User: An isoleucine sits amid lysines on one helical face of my target, a polyketide cyclase/dehydrase and lipid transport protein from Actinomycetes. I have a 64-residue minibinder for that face.

Target: MTALDLADDTFVVAPPKVLAKRLGEQAFWRKCWPQVSLDSYQDRGLEGRRWYVNGEVTGSAELWLEPYGDGTVVHLFLRADPAPDKAKPRTVDKLRKRYTIALKDAVVGLKLELEAGRPPGVGRKG

Starting binder: SRKALLRLLYRLKELDEDVFEQYFELFQFIAEDDDEDDEDAFELLREVVAKHYAPVARARRARQ

Modelled complex:
Amino acid sequence: MTALDLADDTFVVAPPKVLAKRLGEQAFWRKCWPQVSLDSYQDRGLEGRRWYVNGEVTGSAELWLEPYGDGTVVHLFLRADPAPDKAKPRTVDKLRKRYTIALKDAVVGLKLELEAGRPPGVGRKG
Amino acid sequence: SRKALLRLLYRLKELDEDVFEQYFELFQFIAEDDDEDDEDAFELLREVVAKHYAPVARARRARQ
Repeated sequence: MTALDLADDTFVVAPPKVLAKRLGEQAFWRKCWPQVSLDSYQDRGLEGRRWYVNGEVTGSAELWLEPYGDGTVVHLFLRADPAPDKAKPRTVDKLRKRYTIALKDAVVGLKLELEAGRPPGVGRKG
Repeated sequence: SRKALLRLLYRLKELDEDVFEQYFELFQFIAEDDDEDDEDAFELLREVVAKHYAPVARARRARQ
């Protein structure tokens, strides 16, 4: 079991296609977890995606999109370890809490954006 | 503090129970660890919840 082994499950009133696009964007992950890079190694389309994670922690992340009612349950997972010199229990606990909070923050931010009812066809960049 | 965060969470519950449940689960996750470093995590969570409070209230009004 990796030192960080976290999951987030968030329901979003949006179709899987929209979520797959947004959660596949590097900009989302740079904002969510700026201390790591995510390198996609498996694109499962509307079902989700898998990444290798490198940086402050090293391991893998996974997205699974579960259609549910009028929306989608977004399942996100991180399984990673810090460098050995950062693997002390207190340091690991701080990392786990920070990564967990950041992930929920980013996904709820996306949820609120998509559910705000933006008018169809109104784009900022045309 | 933990008390201020709980008050904010229960006010959030009045606006959107789904979003409340997401953050309350995270509060419980942090609270399970009886470590003095928990105060940094609770403050970080409070900042996140406070950031989303206005958007949640706005979204609720749009549904009414």

How do they fit together?

Advisor: The structures here are computed, and each effect comes from comparing predicted interfaces rather than from measurement. The binder's second and third helices lie against target Ile101, Lys104 and Val108, while the acidic loop between them faces target Asp93, Lys94 and Lys97.

User: The starting binder is the running best for the first step. What binding outcome is expected from the mutations D18E, I30L and V56L?

Advisor: Likely comparable, so none is kept. Binder Glu18 preserves the salt bridge to target Lys111, and Leu56 still rests on target Leu112. Binder Leu30 keeps target Ile101 and also reaches Lys97. These conservative swaps seem to do the same jobs as the originals.

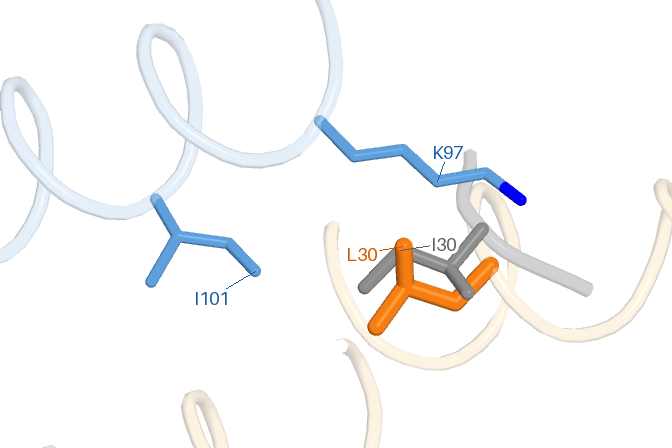
I30L beside target Lys97 and Ile101, with the old side chain gray, the new one orange and target residues blue. Only one of the repeated predictions is pictured each time, with dashes for its possible hydrogen bonds; the discussion ignores those that don't recur across predictions.

User: Weaker or stronger: the binder with V19M and L26W?

Advisor: Predicted to be far weaker, with no reliable bound arrangement. Binder Val19 only grazes target Val108 and Lys111, whereas Leu26 nestles against target Thr100, Ile101 and Lys104. Tryptophan may be too large there, though the methionine could share the blame.

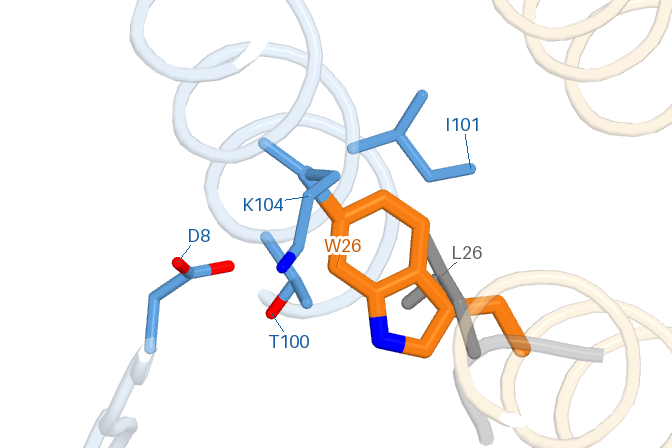
L26W with target Asp8, Thr100, Ile101 and Lys104.

User: Do D33S and K51R weaken binding?

Advisor: No, they greatly strengthen predicted binding and give a new running best. Binder Asp33 pairs with target Lys97 but lies near the like-charged Asp93. Serine hydrogen-bonds to Lys97 without that repulsion, although binder Asp34 now approaches Asp93. The binder's Asp35 backbone also engages Lys97, and its Asp38 gains a salt bridge to target Lys94. Binder Arg51 retains the lysine's bridge to target Asp105. The loop may be better seated, but neither mutation can be credited alone.

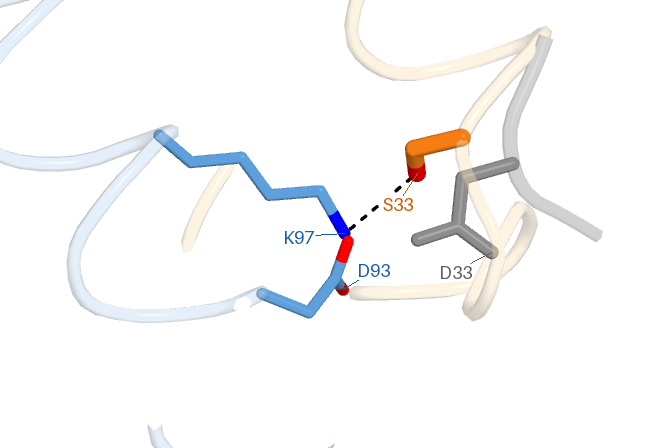
D33S with target Asp93 and Lys97.

User: Does E25Q improve recognition of the target?

Advisor: No, predicted recognition is about the same, and it is left out. Neither glutamate nor glutamine at this second-helix position makes a lasting target contact, which probably explains why the charge matters little.

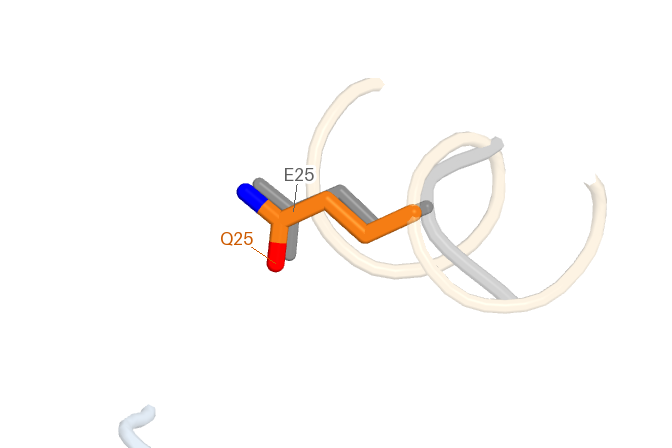
E25Q, with no target residue close enough to be drawn.

User: Could L45N cost the binder some of its grip?

Advisor: Yes, the modelled grip loosens drastically, and no dependable complex emerges. Leu45, in the binder's third helix, lies against target Ile101. Asparagine is polar and less suited to helices, so it may spoil both that nonpolar contact and the binder's own packing.

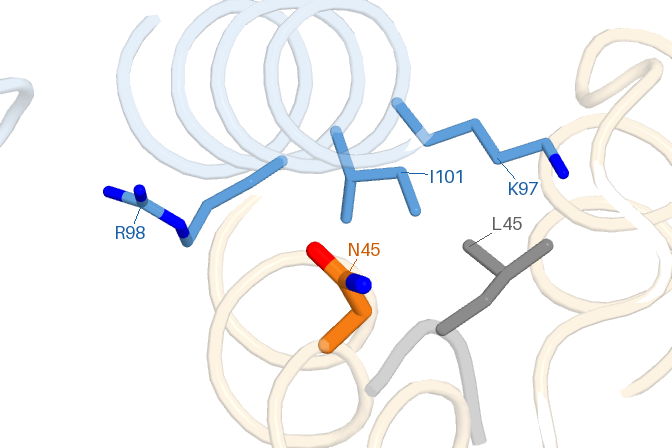
L45N laid onto the earlier design's pose, with target Lys97, Arg98 and Ile101.

User: Would L44A with R63P hurt its grip?

Advisor: Yes, predicted binding weakens. Binder Leu44 presses against target Arg98 and Ile101, while alanine only brushes Ile101. Binder position 63 has no stable contact before or after. Lost packing is the likelier cause, though proline could disturb the helix's end.

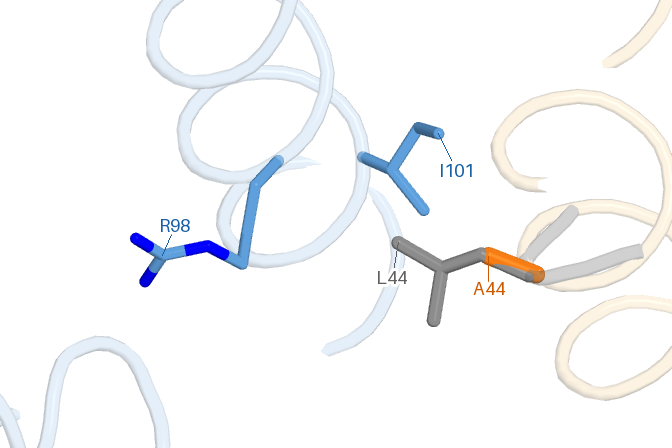
L44A with target Arg98 and Ile101.

User: What is expected from D35S?

Advisor: Binding is likely impaired. The binder loses its backbone hydrogen bond from position 35 to target Lys97, along with Asp38's bridge to target Lys94 and its packing on Lys97. A new bridge from binder Asp37 to target Arg90 evidently fails to compensate. Serine has the same backbone atoms, so aspartate probably helps by shaping the loop.

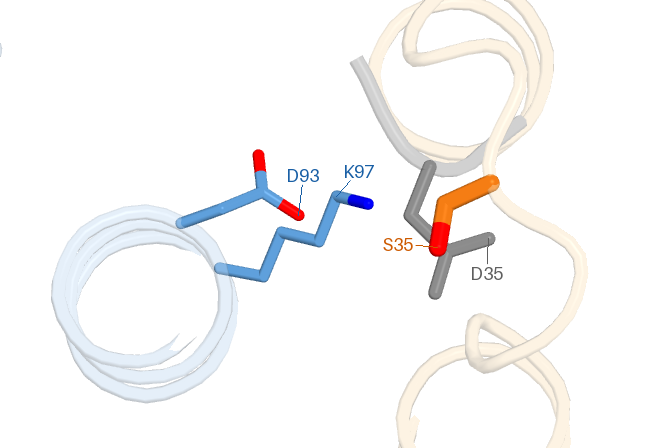
D35S with target Asp93 and Lys97.

User: Weaker or stronger with V19F, D38Y and V48N?

Advisor: Far weaker in the prediction, which finds no trustworthy placement. Tyrosine removes the charge that lets binder Asp38 bridge target Lys94 and Lys97. Asparagine replaces binder Val48, which packs against target Asp105, and phenylalanine adds bulk at the lightly engaged position 19. Any of these could be responsible.

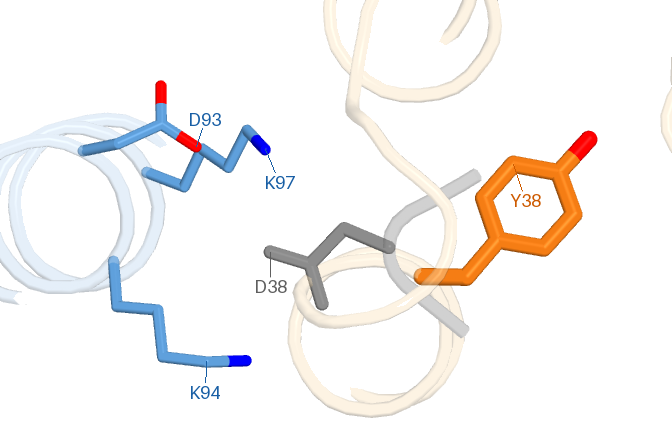
D38Y laid onto the earlier design's pose, with target Asp93, Lys94 and Lys97.

User: Do I30W and D35Q weaken binding?

Advisor: Yes, predicted binding falls sharply. Binder Trp30 touches target Lys97 as well as Ile101, but binder Leu26 slips from Ile101 and Lys104 toward Thr100, and Phe29 loses Lys97. Binder Gln35 rests against target Asp93 instead of bonding to Lys97. The large ring may displace the helix while the loop loses its hold.

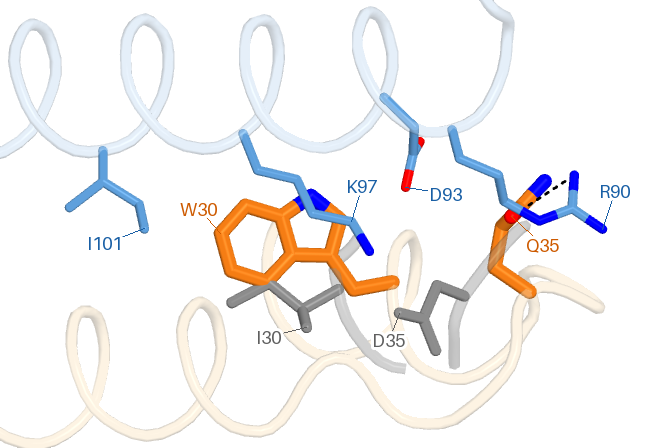
I30W and D35Q with target Arg90, Asp93, Lys97 and Ile101.

User: Do Q22W and R51W improve recognition?

Advisor: No, predicted recognition is much worse. Binder Trp22 spreads over target Thr10, Lys104, Val108 and Lys111, but gives up glutamine's hydrogen bond to Lys104. Binder Trp51 abandons target Asp105 for the tail around Arg124, and binder Asp18 loses its bridge to Lys111. Broader packing appears a poor substitute for these polar pairings.

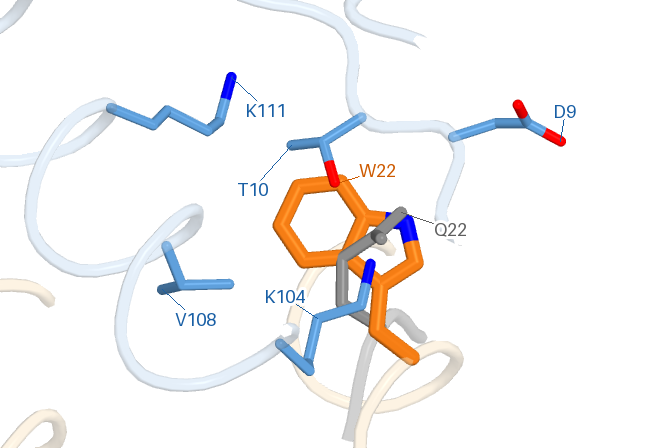
Q22W with target Asp9, Thr10, Lys104, Val108 and Lys111.

User: Could P55Q cost some grip?

Advisor: No, the predicted grip tightens, making this the running best. Binder Pro55 hardly reaches target Leu112, whereas glutamine settles against it, and binder His52 gains packing on target Asp105. The longer side chain plausibly helps, as may removing a proline from the third helix.

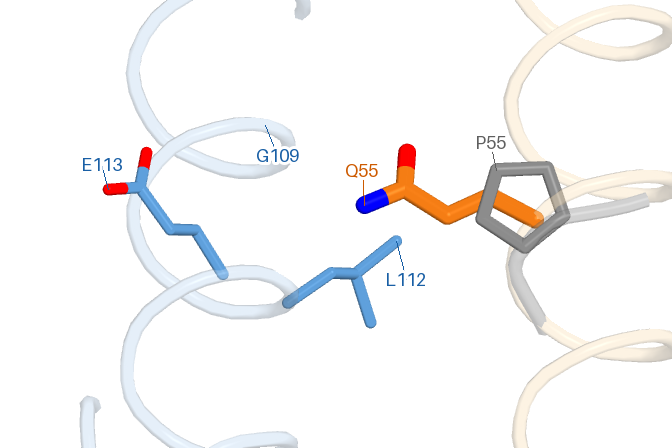
P55Q with target Gly109, Leu112 and Glu113.

User: Would D40A with R63H hurt the grip?

Advisor: No, predicted binding holds steady, and neither is adopted. Binder Asp40 only skims target Lys94, so alanine seems to give up little. Histidine at binder position 63, like arginine, finds no regular partner.

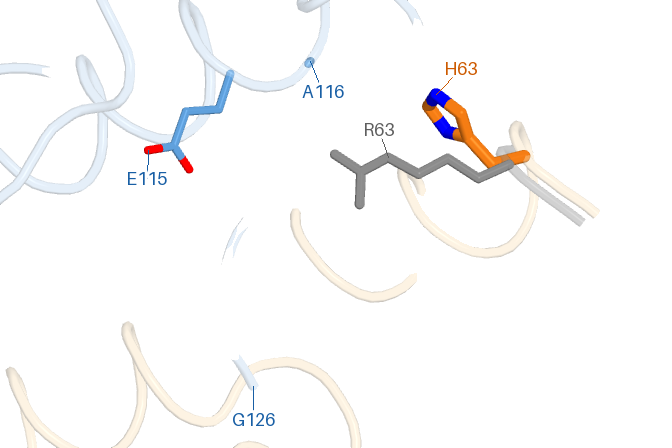
R63H with target Glu115, Ala116 and Gly126.

User: What is the expected outcome of I30D?

Advisor: Binding is likely much impaired. Binder Ile30 lightly touches target Lys97 and Ile101, while aspartate retains only a faint contact with Lys97. Neighbouring Phe29 loses its packing on target Arg96, Lys97 and Thr100, although binder Gln22 gains target Thr10. A charge beside Ile101 may unseat this end of the helix, consistent with leucine being tolerated earlier.

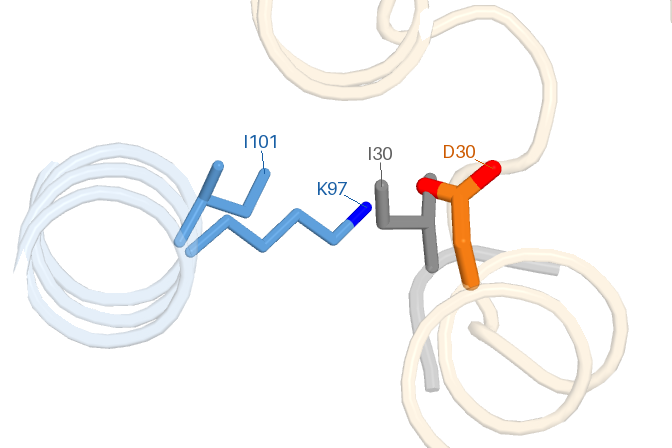
I30D with target Lys97 and Ile101.

User: Weaker or stronger with Q22E?

Advisor: Neither, by prediction, so glutamine stays. Binder Glu22 turns the hydrogen bond to target Lys104 into a salt bridge, but binder Asp18 loses its bridge to target Lys111. The gain and loss may cancel.

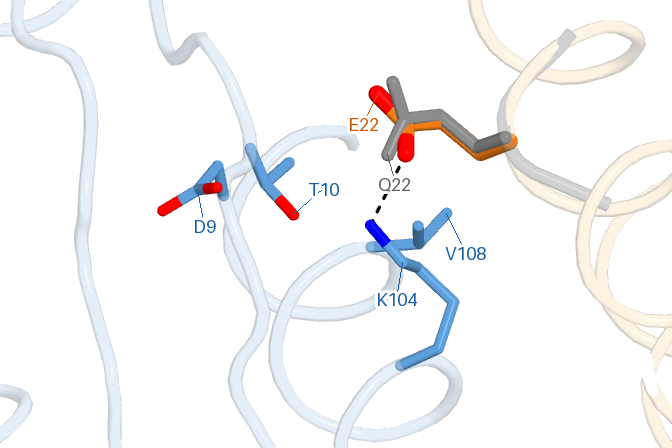
Q22E with target Asp9, Thr10, Lys104 and Val108.

User: Does R63E weaken binding?

Advisor: No, predicted binding looks unaffected, and the running best stands. This position near the binder's end makes no persistent target contact with either charge.

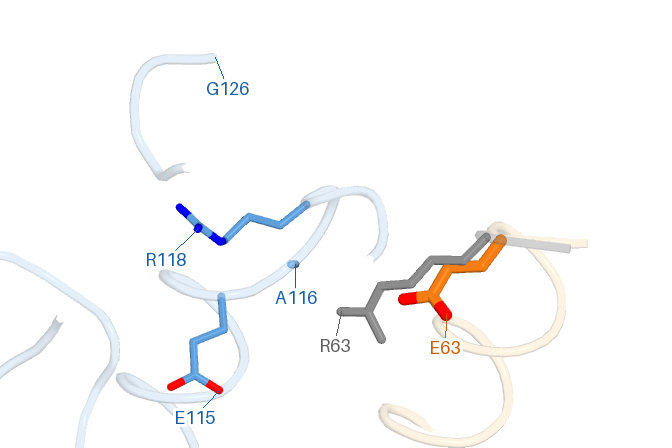
R63E with target Glu115, Ala116, Arg118 and Gly126.

User: Does R51W alone improve recognition?

Advisor: No, predicted recognition worsens. Tryptophan trades the salt bridge to target Asp105 for packing on target Arg124. Binder His52 also loses its packing on Asp105, though Asp40 gains a bridge to target Lys94. This suggests that position 51 needs its positive charge, and that R51W contributes to the earlier loss with Q22W.

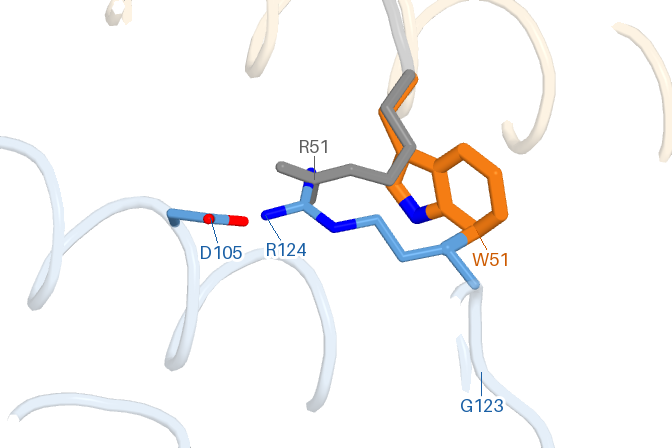
R51W with target Asp105, Gly123 and Arg124.

User: Could L5A, Y23E and L26V cost some grip?

Advisor: No, the modelled grip tightens, and all are kept. Binder Val26 holds target Ile101 and Lys104 and adds Thr100. Binder Glu23 only grazes target Lys104 and Val108, where tyrosine packs, and position 5 in the first helix stays off the interface. Binder Gln22 gains a hydrogen bond to target Thr10, and Asp34 a backbone hydrogen bond to target Asp93. Smaller side chains may let the helix settle better, but their separate contributions are unknown.

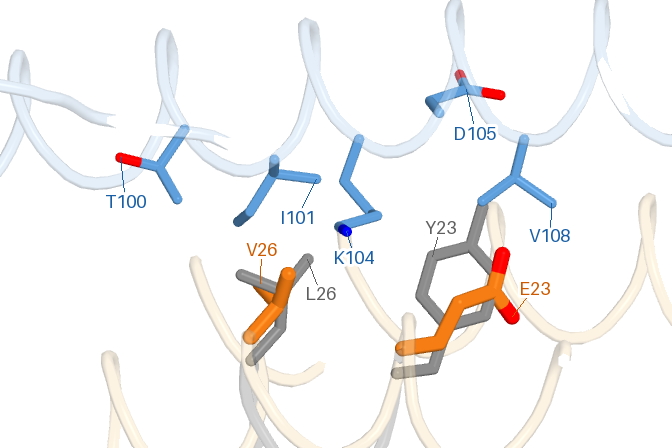
L26V and Y23E with target Thr100, Ile101, Lys104, Asp105 and Val108.

User: Which design is best overall, and what does this target want?

Advisor: That last one, carrying L5A, Y23E, L26V, D33S, K51R and P55Q. It has a confidently modelled interface and is predicted to bind far better than the start.

Final binder: SRKAALRLLYRLKELDEDVFEQEFEVFQFIAESDDEDDEDAFELLREVVARHYAQVARARRARQ

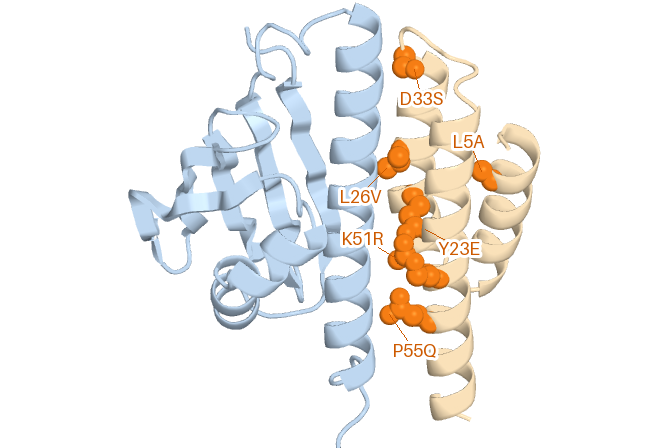
The final complex, with the target pale blue, the binder pale orange and side chains differing from the start as orange spheres.

The predictions favor moderately sized nonpolar side chains around target Ile101: valine or leucine at binder position 26, isoleucine or leucine at 30, and leucines at 44 and 45, with binder Phe29 alongside on target Arg96, Lys97 and Thr100.

Around that patch, they favor matched polar partners. Binder Ser33, Asp35 and Asp38 hold target Lys97, with Asp38 also reaching Lys94. Target Asp105 suits a positive residue at binder position 51, supported by His52, and target Lys104 suits glutamine or glutamate at 22. Binder Asp18 pairs with target Lys111, while Gln55 and Val56 cover target Leu112. Binder positions 25 and 63 appear tolerant.

The predictions argue against polar replacements at binder positions 30 and 45, serine at 35 and tryptophan at 51. Shrinking Leu44, losing Asp38, and placing tryptophan at 22, 26 or 30 also look risky, though those changes appear only in combination with others.